# Side-chain swaps in a minibinder against holo-[acyl-carrier-protein] synthase

The target was bacterial holo-[acyl-carrier-protein] synthase.

Target sequence: MIVGVGIDLTSIAHTRRLIERWGERFLQKTFTPAEIARLAGRRRAEEEFAALFAAKEAAMKALGQGLLGGVRFRDIEVKSDARRRPRIQLHGRARELAEQAGVTRIHVSLTHEGDYAGAQVVMEK

Starting minibinder sequence: MKKSKWTVNGEEAEAFYDKESEGVYRAIVFSKDYLVLIAILVEDGKVVKYAAEVFDDDLDADYKVEAEPELDEDNLTADIKLTKL

Modelled complex:
Amino acid sequence: MIVGVGIDLTSIAHTRRLIERWGERFLQKTFTPAEIARLAGRRRAEEEFAALFAAKEAAMKALGQGLLGGVRFRDIEVKSDARRRPRIQLHGRARELAEQAGVTRIHVSLTHEGDYAGAQVVMEK
Amino acid sequence: MKKSKWTVNGEEAEAFYDKESEGVYRAIVFSKDYLVLIAILVEDGKVVKYAAEVFDDDLDADYKVEAEPELDEDNLTADIKLTKL
Repeated sequence: MIVGVGIDLTSIAHTRRLIERWGERFLQKTFTPAEIARLAGRRRAEEEFAALFAAKEAAMKALGQGLLGGVRFRDIEVKSDARRRPRIQLHGRARELAEQAGVTRIHVSLTHEGDYAGAQVVMEK
Repeated sequence: MKKSKWTVNGEEAEAFYDKESEGVYRAIVFSKDYLVLIAILVEDGKVVKYAAEVFDDDLDADYKVEAEPELDEDNLTADIKLTKL
């Protein structure tokens, strides 16, 4: 049974400006160490970070709770490797809210085209 | 995303915002000294709640966030005051 669905688009140019202006400070507050380590040094890292940011926003929408509900961006971790589909692991307040809603599975799909990265999240119970 | 001019501690700020759902807005706000990620709840044309994450040179700093958002014909603006905790 679907608990919620979320979709989000994030500007790659905005993400680039955030990284250029704030650098490591923005990355460390917004992304987990594992997410940063996976993407650091990659060509077009800003596209990948924009996709992860979109995924975090989409997860908040699927949960129906975001900053207003105490969810932090780092609470939503996107896990991936080259051979597997991306997955979401929830931490902190996001995990608590998902457990309260009975969420047992979280699906995520990432894409980017032109100046935008996008993500869709489906949460099931 | 829509673009508008906000302030952060009296400094000009560039805000990029979107309507996330009915009555819910999120914004990315750039000023000289701060980056603010903020969500704003509007009910019956009035701002009822907001929550923010603030970034500056001190990664461990927390802030008290006071915002005065105004929504005028789908144009969202805010004056944001940040006080370091």

Every structure and binding outcome described here came from computation, and none was measured by experiment.

## Step 1: F30D

With F30D, the binder ended up with far better predicted binding. The phenylalanine, on strand 3, had rested against target L18. Aspartate kept that contact and added a salt bridge to target R21 and a hydrogen bond to target W22, suggesting that this helical patch rewarded a partner for its polar groups. Elsewhere, binder I28 settled against target H14 and L18, while binder D18 came close to the like-charged target D8. The variant became the parent sequence.

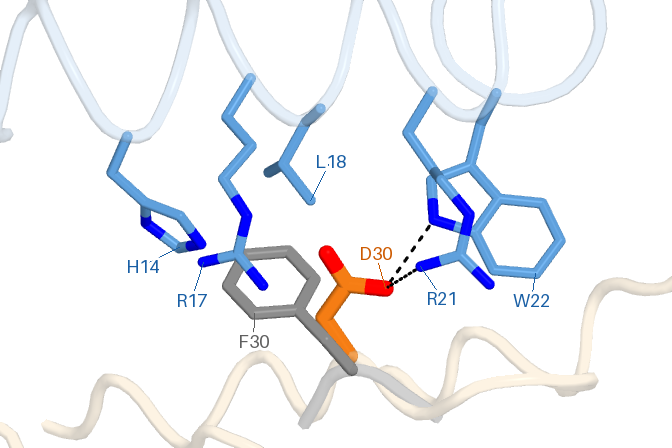
F30D is shown with the old side chain in gray, the new one in orange, and target H14, R17, L18, R21 and W22 in blue. The close-ups each come from a single predicted structure, whose polar contacts are dashed; the text follows the consensus of the predictions, so the two can differ.

## Step 2: D18K

With D18K, the modelled binder appeared to hold the target more tightly. The aspartate, on strand 2, had formed a salt bridge with target K61 while lying near target D8. Lysine reversed the arrangement, pairing with D8 and lying near K61. Each residue thus faced both attraction and repulsion, and the pairing with D8 may have been the better placed. Binder K49 also regained a hydrogen bond to the backbone of target L68. The swap was carried forward.

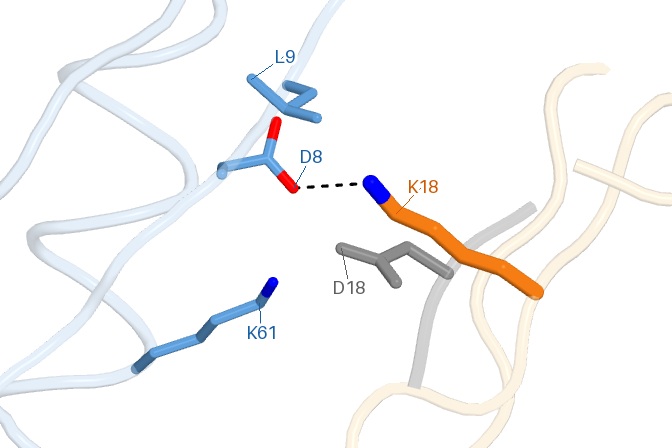
D18K is shown beside target D8, L9 and K61.

## Step 3: L35V + E53G

Upon L35V + E53G, the complex was predicted to form far less readily. Binder L35, on strand 4, had nestled among target L18, W22 and F26, whereas the shorter valine reached only W22. On strand 5, glycine gave up the glutamate's contact with target L67 and its salt bridge to target R72. Either loss could have mattered, and the parent sequence was retained.

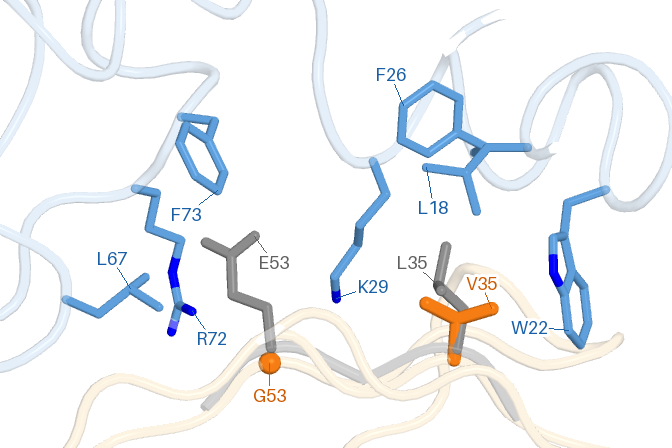
L35V + E53G is shown with target L18, W22, F26, K29, L67, R72 and F73.

## Step 4: D30E + E53L

For D30E + E53L, computed binding was about steady. The longer acid at binder position 30 preserved the bonds to target R21 and W22 and added a salt bridge to R17. Leucine at binder position 53 lost the salt bridge to target R72 but lay against L67, R72 and F73. The swaps may have offset each other, or each may have been neutral. Neither was kept.

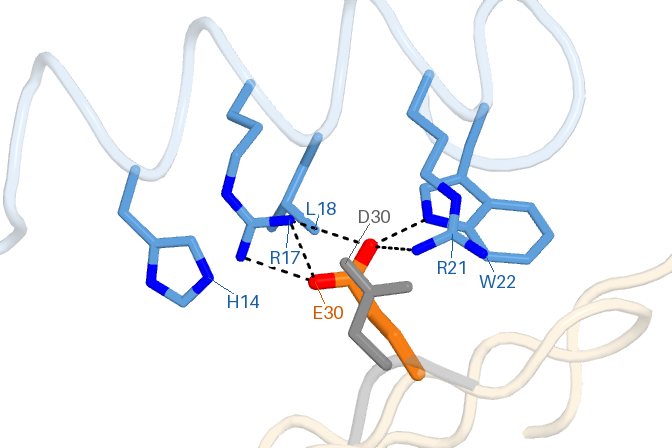
D30E is shown near target R17, L18, R21 and W22.

## Step 5: Y34L + A52Y

By the model's reckoning, the Y34L + A52Y variant was about as good a binder as the parent sequence. Binder Y34, in a loop, had only grazed target W22, as A52 on strand 5 had grazed target R72. Their replacements remained similarly peripheral, which probably explained the small effect. The parent sequence stood.

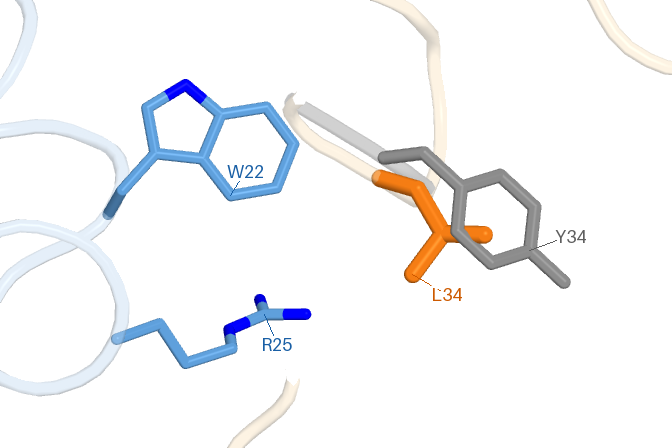
Y34L is shown next to target W22 and R25.

## Step 6: L35I

As for L35I, the binder ended up binding worse in the prediction. Isoleucine kept the contact with target W22 but lost L18 and F26, just as valine had. Since isoleucine matches leucine in size and is also hydrophobic, the likely fault was its shape, which branches closer to the backbone. Leucine stayed.

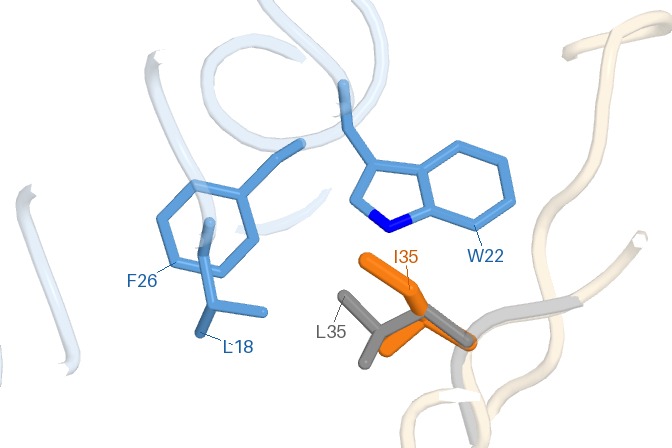
L35I is shown among target L18, W22 and F26.

## Step 7: Y34K

With Y34K, the modelled binder appeared to grip the target less tightly. Tyrosine and lysine alike merely brushed target W22 from the binder's loop, so the contacts did not explain the decline. The swap was dropped.

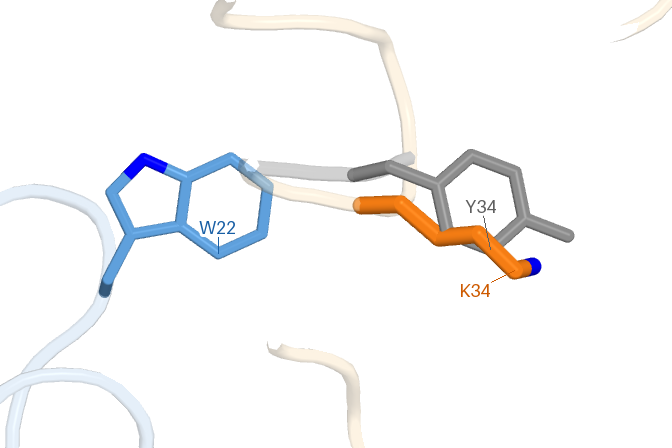
Y34K is shown alongside target W22.

## Step 8: L35F

Upon L35F, the complex was expected to form less readily. Phenylalanine reached target L18, W22 and F26, the same residues as leucine. Reaching them was evidently insufficient, and the larger, flat ring may have fitted less comfortably. The parent sequence was unchanged.

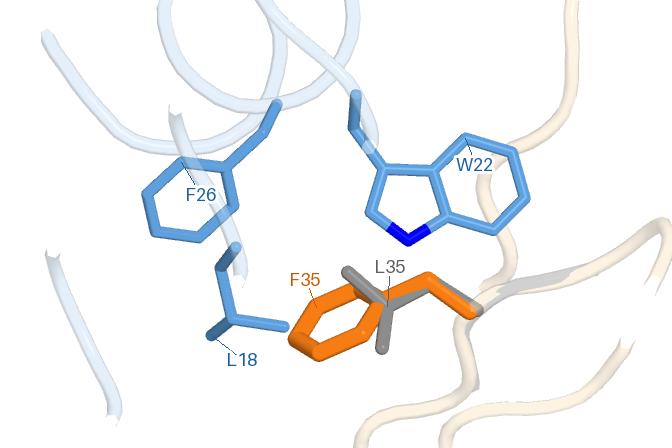
L35F is shown with target L18, W22 and F26.

## Step 9: A51G

For A51G, predicted binding was higher. The alanine, on strand 5, had pressed against L67 and L68 in a target loop, which glycine only skimmed. Binder E53 gained a hydrogen bond to the backbone of target F73, while binder K49 lost its bond to the backbone of L68. Removing the methyl group may have let strand and loop settle together more favorably. G51 joined the parent sequence.

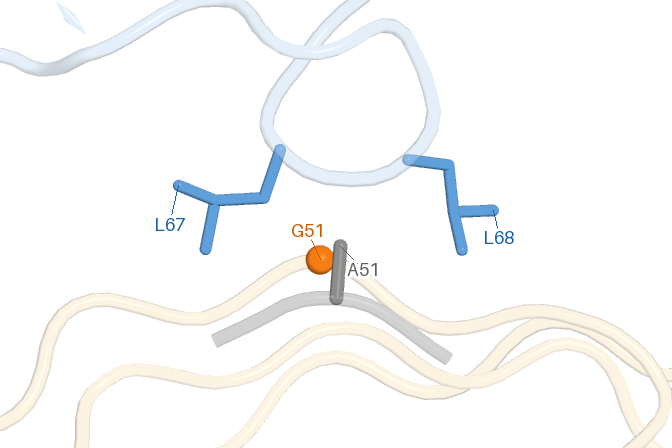
A51G is shown beside target L67 and L68.

## Step 10: E53D

By the model's reckoning, the E53D variant was a weaker binder than the parent sequence. Aspartate formed a salt bridge with target R72 and touched K29, but lost the glutamate's contact with L67 and its hydrogen bond to the F73 backbone. With charge unchanged, the shorter reach was the probable cause. Glutamate was retained.

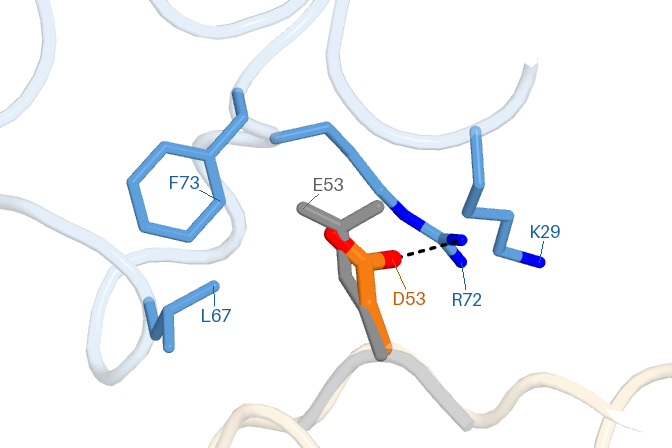
E53D is shown near target K29, L67, R72 and F73.

## Step 11: L35R

With L35R, the binder ended up with far worse predicted binding. Arginine still met target L18 and W22 but lost target F26, and binder F16 and I28 lost their hold on the target helix around H14. Placing a long, charged side chain in a hydrophobic patch probably carried a desolvation cost and disturbed its neighbors. The swap was discarded.

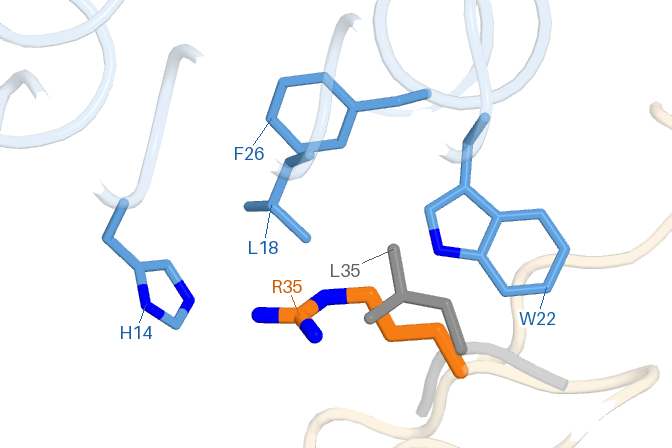
L35R is shown among target H14, L18, W22 and F26.

## Step 12: F55D + L59D

With F55D + L59D, the binder appeared to bind less tightly in the model. Binder F55, on strand 5, had lain against target F26 and K29; aspartate touched R25 and K29 but left F26. In the following binder loop, D59 made only glancing contacts where leucine had leaned on target R25. Nearby positive charges seemingly did not repay the lost hydrophobic contact, although neither swap was tested alone. Both were set aside.

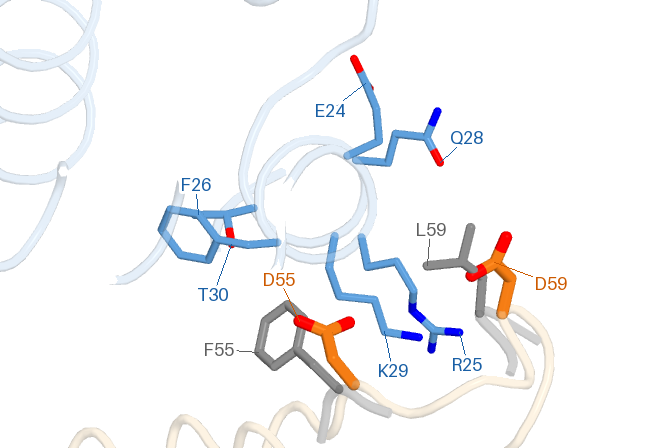
F55D + L59D is shown with target R25, F26, Q28 and K29.

## Step 13: I40Y

Upon I40Y, the complex was computed to form less readily. Both side chains at this strand 4 position had only marginal contact with target L68, and binder K49 even recovered its hydrogen bond to that residue's backbone. The contacts offered no reason for the loss, and isoleucine stayed.

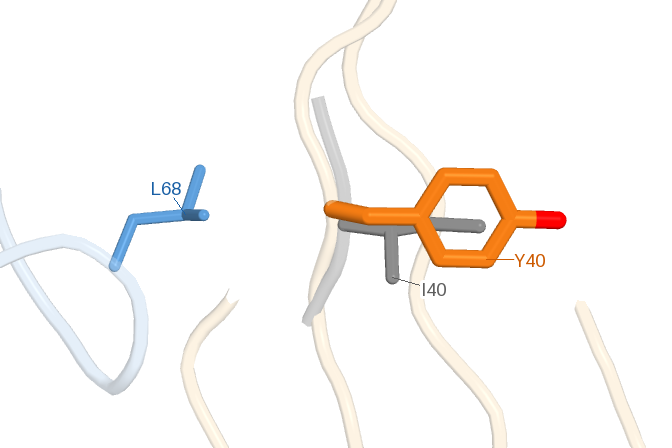
I40Y is shown next to target L68.

## Step 14: Y34F

For Y34F, predicted binding held roughly steady. Phenylalanine skirted target W22 as tyrosine had, suggesting that the hydroxyl group contributed little. The parent sequence kept Y34.

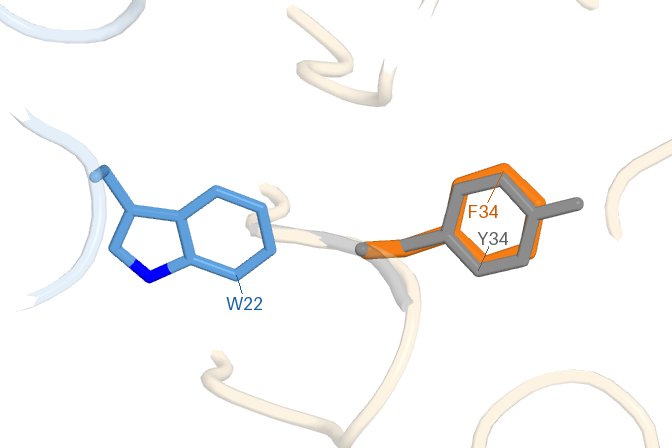
Y34F is shown beside target W22.

## Step 15: D33F + K49Y

By the model's reckoning, the D33F + K49Y variant was a far weaker binder than the parent sequence. Binder loop position 33 still scarcely reached target W22, and position 49 on strand 5 still rested on target L68. The contacts left the large drop unexplained, and it could not be assigned to either swap. Neither was adopted.

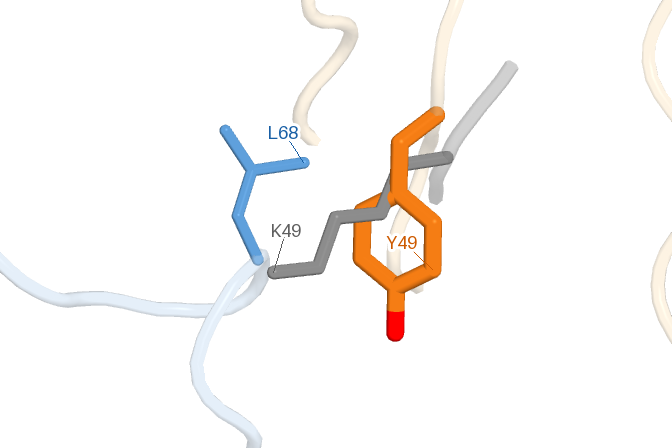
K49Y is shown alongside target L68.

## Step 16: R26F + F55V

As for R26F + F55V, the binder ended up binding better in the prediction. Binder R26, on strand 3, had formed a salt bridge with target E57 and touched L67. Phenylalanine traded that bridge for contact across target F53, E57, L67 and F73, a largely hydrophobic surface that plausibly suited a ring. Valine at binder position 55 kept target F26 and K29 and added R25, while binder E20 gained a salt bridge to target K61. The gain belonged to the pair, and both swaps were kept.

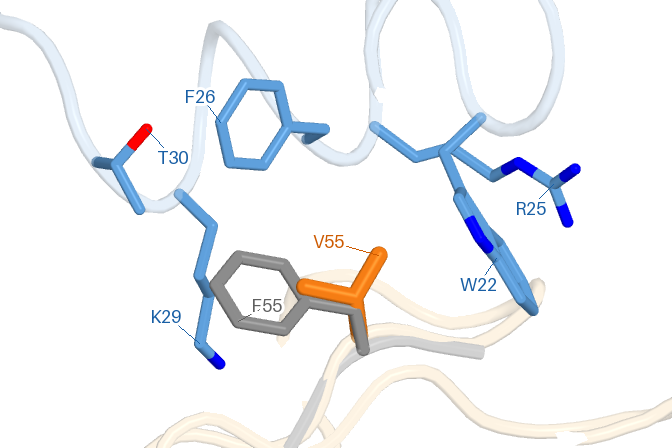
F55V is shown near target W22, R25, F26, K29 and T30.

## The resulting design

The best design carried D18K + R26F + F30D + A51G + F55V. It was predicted to bind far better than the starting sequence, and its interface was modelled with confidence.

Final sequence: MKKSKWTVNGEEAEAFYKKESEGVYFAIVDSKDYLVLIAILVEDGKVVKYGAEVVDDDLDADYKVEAEPELDEDNLTADIKLTKL

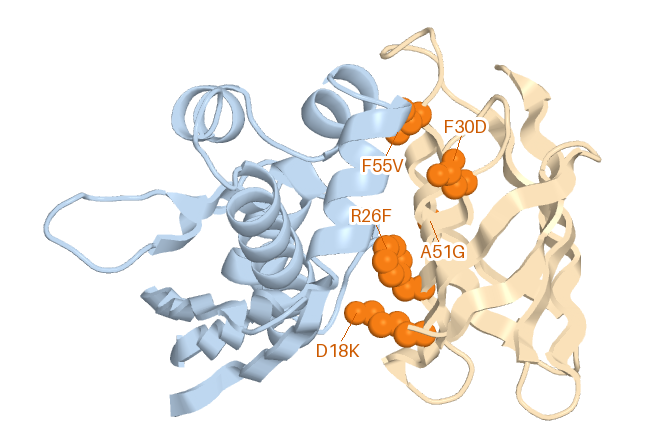
The whole final complex is shown with the target in pale blue, the binder in pale orange, and the side chains that differ from the start as orange spheres.

## What this target wants from a binder

The predictions favored closely fitted hydrophobic contacts. Binder position 35 did best with leucine against target L18, W22 and F26. Phenylalanine at binder 26, facing target F53, L67 and F73, was favored together with valine at 55. Binder F16, I28, L37 and A39 also lined the interface but were never varied.

Around these contacts, the predictions favored well-placed charges: an acid at binder 30 for target R21 and W22, lysine at binder 18 for target D8, and glutamate over aspartate at binder 53, where it reached the target F73 backbone. Glycine was preferred to alanine at binder 51, opposite target L67 and L68.

The predictions argued against β-branched, aromatic or positively charged replacements for binder L35, a shortened side chain at 53, and acids at both 55 and 59. They also disfavored Y34K, I40Y and D33F + K49Y, a reminder that a swap can lower predicted binding while leaving its visible contacts much the same.